Client: The target is arginine decarboxylase proenzyme: MLQQQESPIPRLGVGEEGVVGRHVFGEVWGVNDKLLQDDEYLKNLVIKAAEVANMHLVDVKVWRFGGGDKGGVSVIALVLESHIAIHTWPAYNYATIDVYTCGEHSRPWDAYDYIIKQLNPKTFTKTIVDRSSK

The starting minibinder is: GERRPINLDGLTPEQRRDVLDVRERHPEVNADPMAILLQFRASMERLFDKGGFSKNGPTPEAEARINEIHARMVAALDAAFEEFYAALAAQ

The predicted pose of the binder on its target:
Amino acid sequence: MLQQQESPIPRLGVGEEGVVGRHVFGEVWGVNDKLLQDDEYLKNLVIKAAEVANMHLVDVKVWRFGGGDKGGVSVIALVLESHIAIHTWPAYNYATIDVYTCGEHSRPWDAYDYIIKQLNPKTFTKTIVDRSSK
Amino acid sequence: GERRPINLDGLTPEQRRDVLDVRERHPEVNADPMAILLQFRASMERLFDKGGFSKNGPTPEAEARINEIHARMVAALDAAFEEFYAALAAQ
């Protein structure tokens, strides 16, 4: 039986029907292009990120894109709470990261921070957004 | 149920099985995040074709377009996510 831990996620003070999830996303630049081309590394990265964030992994999909400077990898971890996605463009040393969860027990910012730490970019952004049902 | 918004904290084994069953029975819910993320990548590829990216990052104009592309992805994920949890709550 997989146990869920209480998340330290800050609670919004407004009605619960107005918040259905947490979305942490951003961009990274100056990442080692060998990491951004490595399907197996990226797959394991999202698996570990899900564990760090107290999310339950259901499946992982990996897609490799050819085509020169627009090529790269997309990896999507499907979790019970929603998903974690990384899209890479190695020719630009660039990636986007998207972590989405609706669970109060999960810590999507921990998954995001873990991914940033592992990719070790020169520059990154980080945005946290609460999802509304309206 | 009375689980709205759905509280995933402390999911029981039965609740977890219900989530997995919903994902199996509603592949459009499971597939929507995938299709949405792949569309995001296609939009980014078009932006790369217009230029404005280097190893030092995007230009201000490209950043504005990234934000627009991302906002559309976010809105689509939000809608797909609501459908998923509505289906889960209906069981």
């Amino acid at each position: 039986m997989l146990q869920q831990q209480e998340s330290p996620i800050p609670r919004l003070g407004v009605g619960e029907e107005g918040v259905v999830g947490r979305h942490v996303f951003g961009e990274v630049w100056g990442v080692n292009d060998k990491l951004l081309q490595d399907d197996e590394y990226l797959k394991n990265l999202v698996i570990k990120a899900a564990e760090v964030a107290n999310m339950h992994l259901v499946d992982v999909k990996v897609w490799r894109f050819g085509g020169g400077d627009k090529g790269g990898v997309s990896v999507i971890a499907l979790v019970l709470e929603s998903h974690i996605a990384i899209h890479t463009w190695p020719a630009y040393n660039y990636a986007t990261i998207d972590v989405y969860t609706c669970g109060e027990h999960s810590r999507p910012w921990d998954a995001y921070d873990y991914i940033i730490k592992q990719l070790n970019p020169k520059t990154f952004t980080k945005t946290i957004v609460d999802r509304s049902s309206k | 149920g009375e689980r709205r918004p759905i509280n995933l904290d402390g999911l029981t084994p039965e609740q977890r099985r219900d989530v997995l069953d919903v994902r199996e029975r509603h592949p459009e819910v499971n597939a929507d995040p995938m299709a949405i993320l792949l569309q995001f990548r296609a939009s980014m590829e078009r932006l790369f074709d217009k230029g404005g990216f280097s190893k030092n990052g995007p230009t201000p104009e490209a950043e504005a377009r990234i934000n627009e592309i991302h906002a559309r992805m976010v809105a689509a994920l939000d809608a797909a996510f609501e459908e998923f949890y509505a289906a889960l709550a209906a069981q």

Consultant: All structures and shifts in binding here are predictions, not measurements.

Client: In which direction does I6A+R41F push binding?

Consultant: Downward, as predicted. The binder's Ile6 has no stable contact, but its Arg41, on helix 2, hydrogen-bonds to the target's Ser74 and backbone. Phenylalanine cannot do that, although the variant has no reliable pose and neither change is isolated.

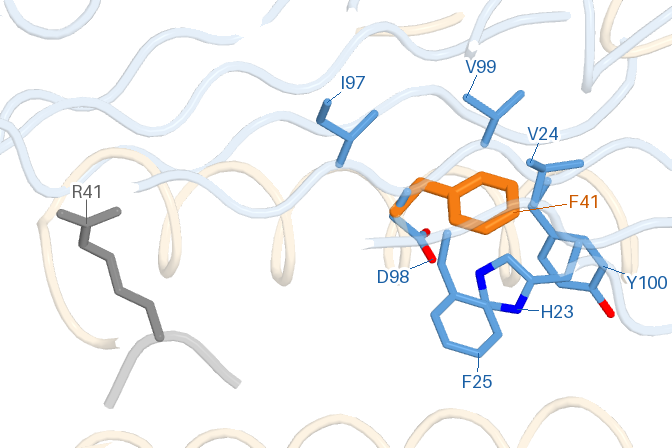
R41F laid onto the earlier pose, with the old side chain gray, the new orange, and target residues including His23, Phe25 and Tyr100 blue. Each close-up shows one of several predicted models, with close polar atoms joined by dashes; the discussion ignores those that don't recur across predictions.

Client: Imagine the parent sequence with only P58W. How does affinity compare?

Consultant: Predicted affinity is lower. The binder's loop residue Pro58 rests against the target's Trp29. Tryptophan may be too bulky there, but the variant's placement is too uncertain to tell.

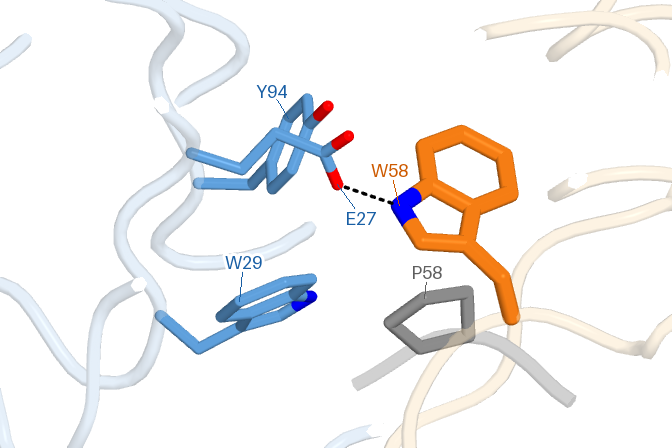
P58W beside target Glu27, Trp29 and Tyr94.

Client: Which way does binding move with F81Y?

Consultant: Sharply upward in the prediction, making this the parent sequence. On helix 3, tyrosine keeps the ring's packing against the target's Ser82, Tyr100 and Cys102, and adds packing and a hydrogen bond with His83. The added hydroxyl probably anchors a ring that already fits.

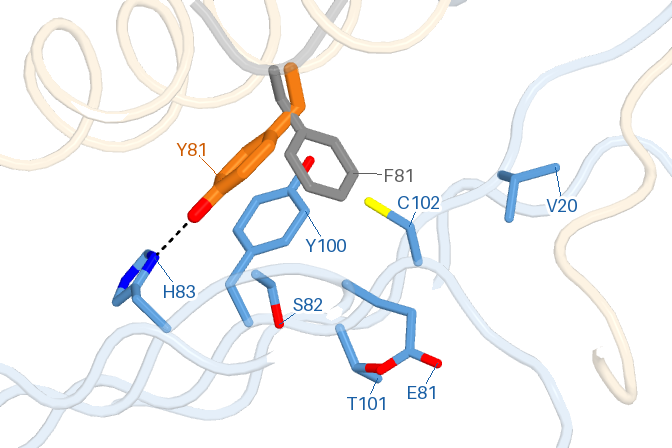
F81Y among target Ser82, His83, Tyr100 and Cys102.

Client: Does M44N+M73T do anything to binding?

Consultant: Yes, it greatly weakens predicted binding. The binder's Met44 spans the target's Trp89 and Tyr94, whereas short, polar asparagine reaches only Trp89. Binder position 73 also loses faint contacts. Poorer coverage of the aromatic patch is a plausible cause.

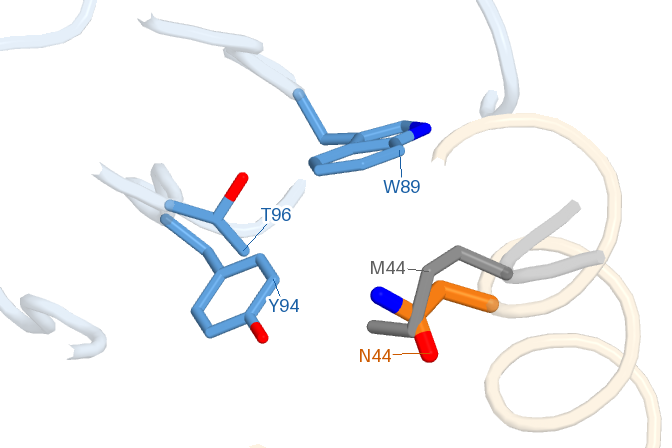
M44N near target Trp89, Tyr94 and Thr96.

Client: What does E45D+E63Q do to the strength of the complex?

Consultant: It strengthens the modelled complex greatly, and both changes carry forward. On helix 2, Glu45 only grazes the target, while the shorter Asp45 hydrogen-bonds to target Trp89. On helix 3, Gln63 gains a hydrogen bond to target Glu27, which glutamate would tend to repel. Either change or both could be responsible.

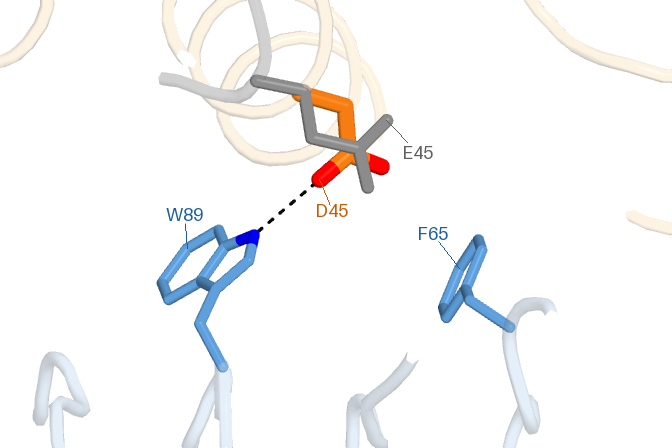
E45D beside target Phe65 and Trp89.

Client: Is binding gained or reduced with K55L?

Consultant: Neither, by prediction, so the parent sequence stays. Leucine in this binder loop settles against the target's Tyr92 and Asn93, which lysine only brushes, but the added contact brings no evident benefit.

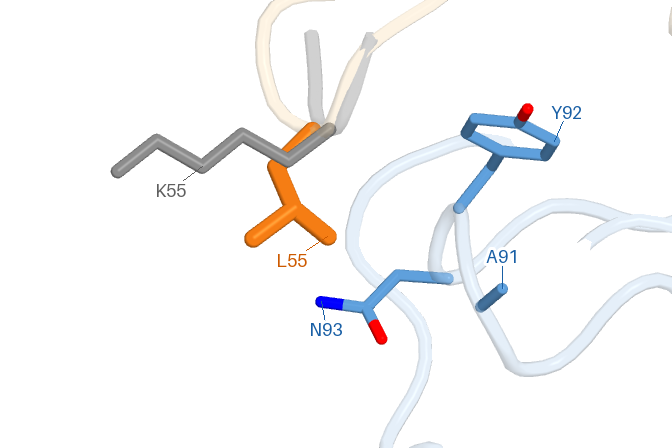
K55L near target Ala91, Tyr92 and Asn93.

Client: Where does L37E+M73K push binding?

Consultant: Nowhere; computed binding stays put, and neither is kept. The binder's Glu37 retains leucine's packing and adds hydrogen bonds to target His83 and His87, while its Lys73 forms a salt bridge with target Asp98. The cost of taking charged groups out of water may cancel those gains.

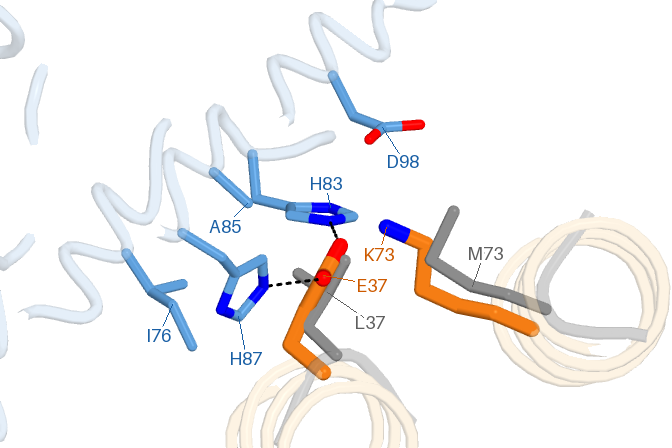
L37E+M73K with target Ile76, His83, His87 and Asp98.

Client: Suppose only Y85F differs from the parent sequence. How does affinity compare?

Consultant: Expected affinity is comparable, so Tyr85 stays on helix 3. Tyrosine lies against the target's Val20 and Cys102, and phenylalanine against its Leu12, Val19, Glu81 and Cys102. Either ring seems to serve.

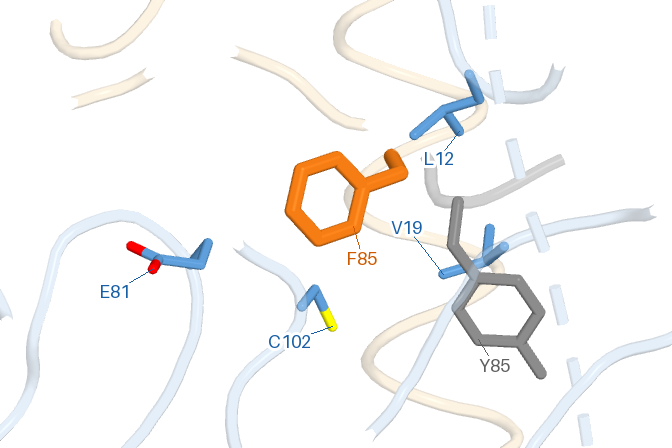
Y85F, with the old binder laid onto the new pose, near target Leu12, Val19, Glu81 and Cys102.

Client: Which direction does binding take with M44I+S54M?

Consultant: Downward: predicted binding deteriorates. Like asparagine, isoleucine at binder position 44 keeps target Trp89 but loses Tyr94, suggesting that methionine's reach matters beyond its hydrophobicity. The binder's loop position 54 also loses a glancing contact with target Tyr92, so the blame may be shared.

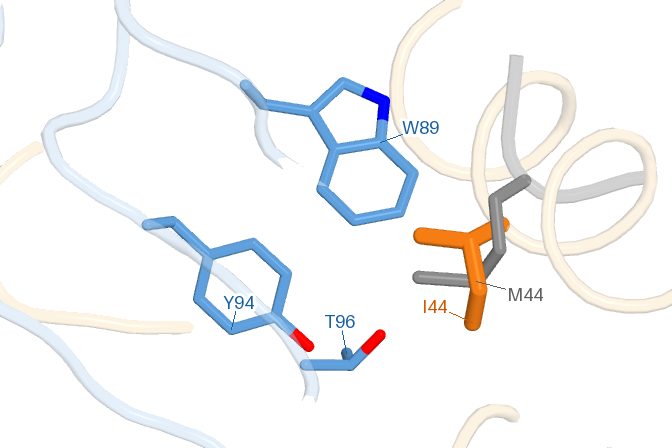
M44I near target Trp89, Tyr94 and Thr96.

Client: Does E2R affect binding at all?

Consultant: Not really; it is predicted to be neutral and is not kept. Neither side chain holds a lasting target contact from this loop near the binder's N-terminus.

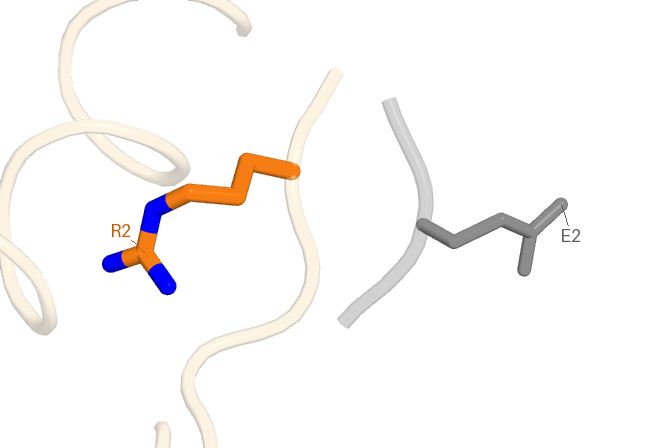
E2R, with the old binder laid onto the new pose and no target residue close enough to draw.

Client: What does D78A do to the complex's strength?

Consultant: Nothing notable in the model, so Asp78 stays on helix 3. Alanine gives up the salt bridge to the target's Arg131 but still touches that residue. The bridge appears dispensable, though new contacts elsewhere in the shifted pose may compensate.

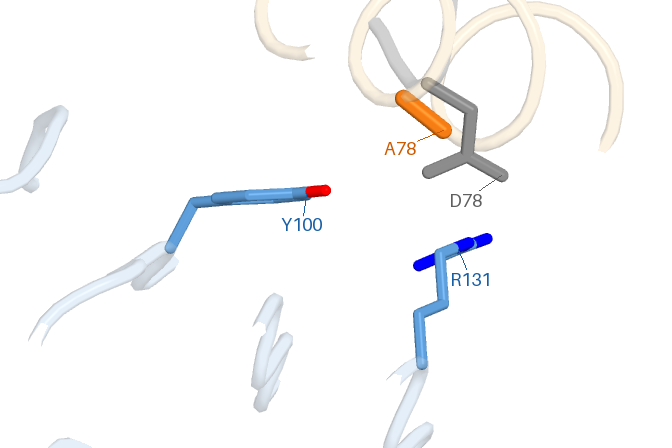
D78A beside target Tyr100 and Arg131.

Client: Is binding gained or reduced with M34Q+P58F?

Consultant: Neither, in the prediction, and the parent sequence stands. On helix 2, Gln34 loses methionine's contacts with the target's hydrophobic Ile76 and Leu78. The binder's Phe58 keeps target Trp29 and adds Tyr92 and Tyr94. A loss and a gain may offset each other.

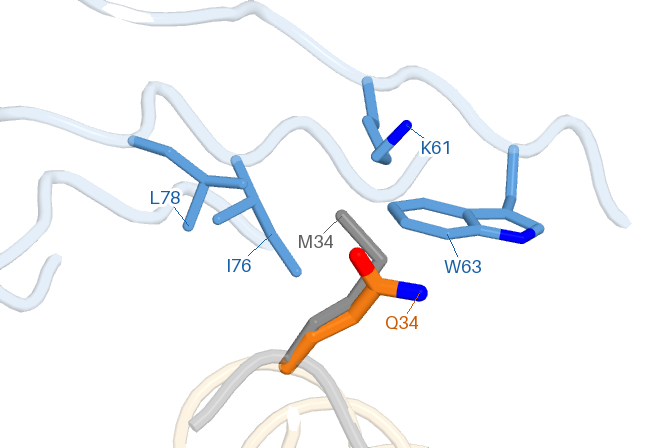
M34Q near target Lys61, Trp63, Ile76 and Leu78.

Client: In which direction does V74R push binding?

Consultant: Upward, as computed, and it joins the parent sequence. Like valine, this helix 3 arginine lies against the target's His23 and Phe25, but it brings a positive charge near target Arg131. Binder Val22 picks up target Leu78 while other packing is lost. The contacts do not clearly explain the gain.

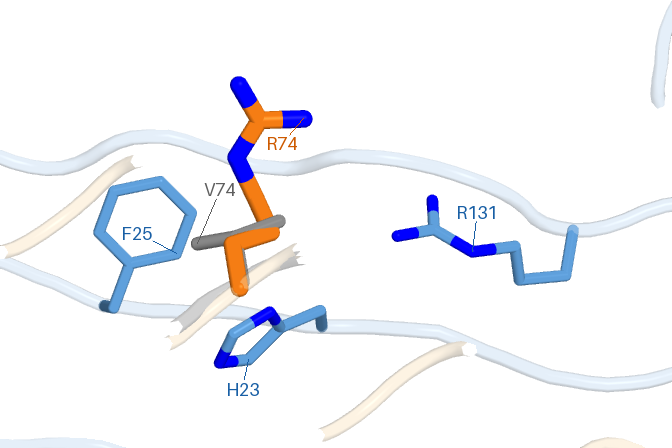
V74R beside target His23, Phe25 and Arg131.

Client: Picture the parent sequence with Q15F+N67Y. How does affinity compare?

Consultant: Predicted affinity is much lower. Gln15 on helix 1 skims the target's Trp63 and Phe65, and Asn67 on helix 3 skims its Glu27. Neither new ring finds a steady partner. The binder shifts and its Asp18 loses a hydrogen bond to target Trp63, so the harm may be indirect.

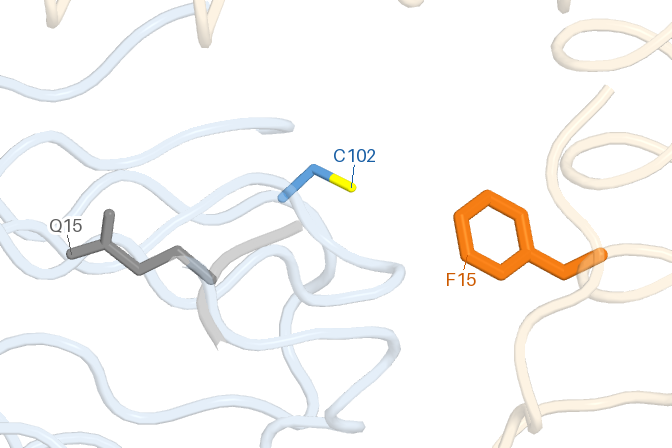
Q15F, with the old binder laid onto the new pose, and target Cys102.

Client: Which way does binding move with L77A?

Consultant: Steeply downward in the model. Leu77 on helix 3 sits against the target's His83 and Tyr100, and alanine reaches neither. It probably leaves a gap beside the binder's Tyr81, which engages the same two residues.

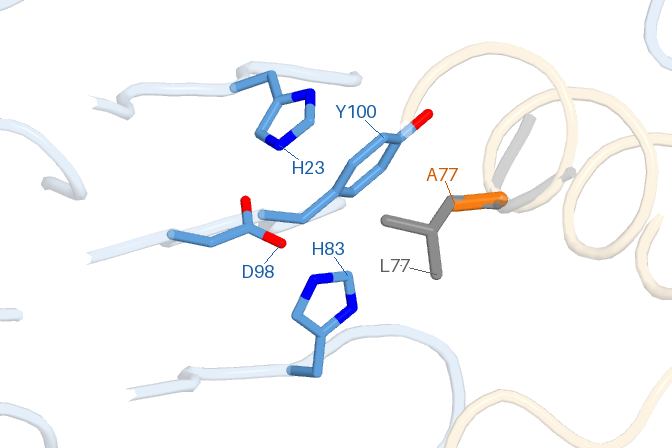
L77A near target His23, His83, Asp98 and Tyr100.

Client: Does F53W+R74T do anything to binding?

Consultant: Yes, computed binding is far weaker. The binder's loop Trp53 keeps phenylalanine's partners, target Tyr92 and Tyr94, while its Thr74 holds target His23 but loses Phe25. That loss or the larger ring could be at fault; this step cannot separate them.

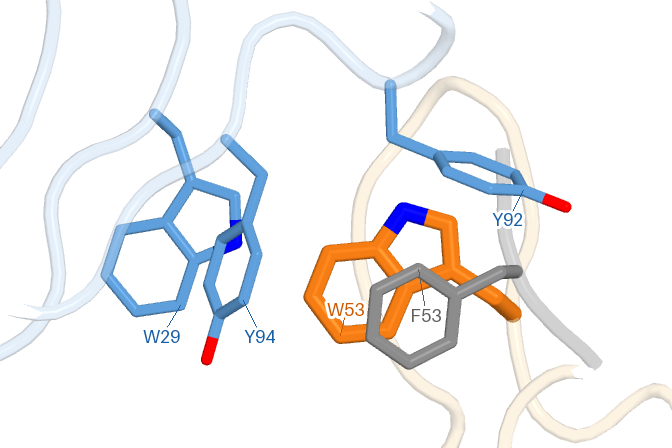
F53W beside target Trp29, Tyr92 and Tyr94.

Client: What does F48P+R74V do to the complex?

Consultant: It severely weakens the predicted complex. The binder's Phe48 nestles against the target's Trp89, Tyr92 and Tyr94; proline loses all that and may distort helix 2. Binder Val74 still meets target His23 and Phe25 but undoes an earlier gain, so both changes probably contribute.

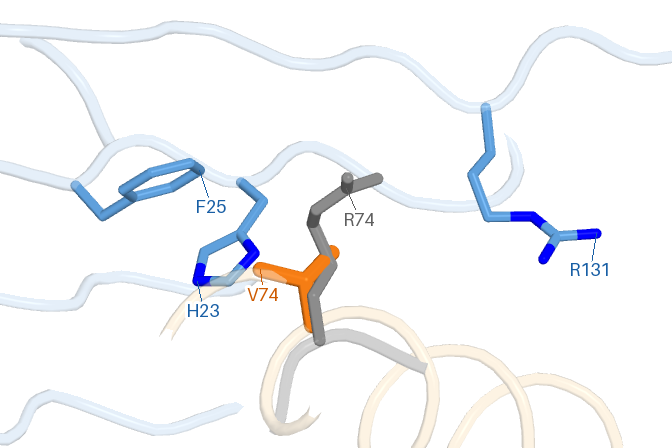
R74V beside target His23, Phe25 and Arg131.

Client: Is binding gained or reduced with R41E?

Consultant: Greatly reduced, by prediction. The binder's Arg41 hydrogen-bonds to the target backbone at Lys70, Val73 and Thr88, and lies against target Phe65, His87 and Trp89. Glutamate bonds to target Trp63 and Ser74 but loses the backbone network, presumably because it cannot donate hydrogen bonds to carbonyls.

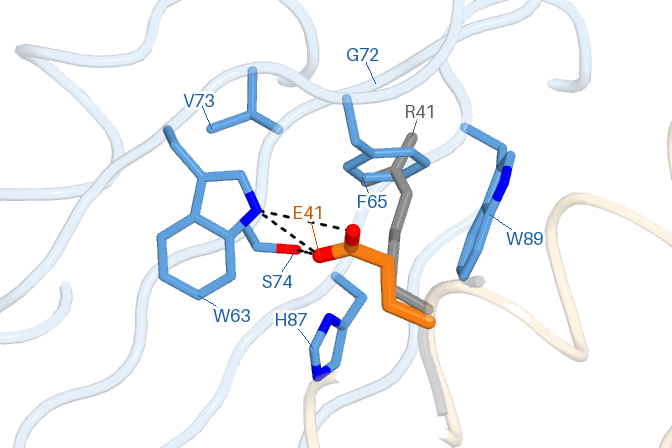
R41E among target Trp63, Phe65, Val73, Ser74, His87 and Trp89.

Client: Which design ranks best overall?

Consultant: The one carrying E45D+E63Q+V74R+F81Y, predicted to bind far better than the start, with a confidently modelled interface: GERRPINLDGLTPEQRRDVLDVRERHPEVNADPMAILLQFRASMDRLFDKGGFSKNGPTPEAQARINEIHARMRAALDAAYEEFYAALAAQ

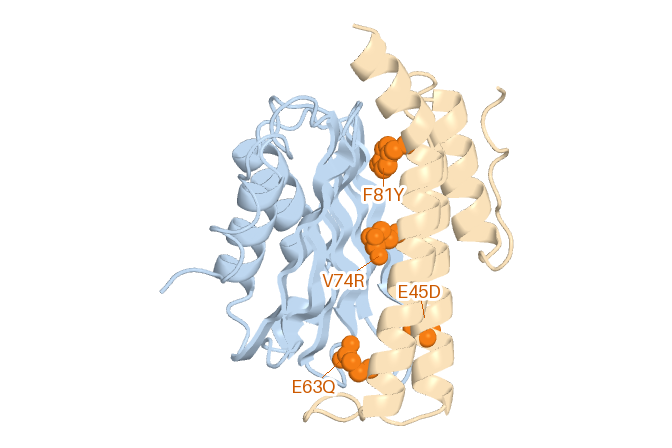
The final complex, with the target pale blue, the binder pale orange and side chains differing from the start as orange spheres.

Client: What does this target want from a binder?

Consultant: On binder helix 2, the predictions favor arginine at 41 to bond with the target backbone, and long methionine at 44 and aromatic phenylalanine at 48 to cover target Trp89 and Tyr94. On helix 3, they favor arginine at 74, leucine's bulk at 77 and tyrosine at 81 to hydrogen-bond with target His83. The binder's Asp45 and Gln63 are favored together as hydrogen-bonding residues. Support for positions 44 and 48 likewise comes only from paired changes.

The predictions argue against reversing the charge at binder position 41, shortening 44 or 77, putting proline at 48 or tryptophan at 58, and placing rings at both 15 and 67. Extra loop packing or another salt bridge does not necessarily improve predicted binding.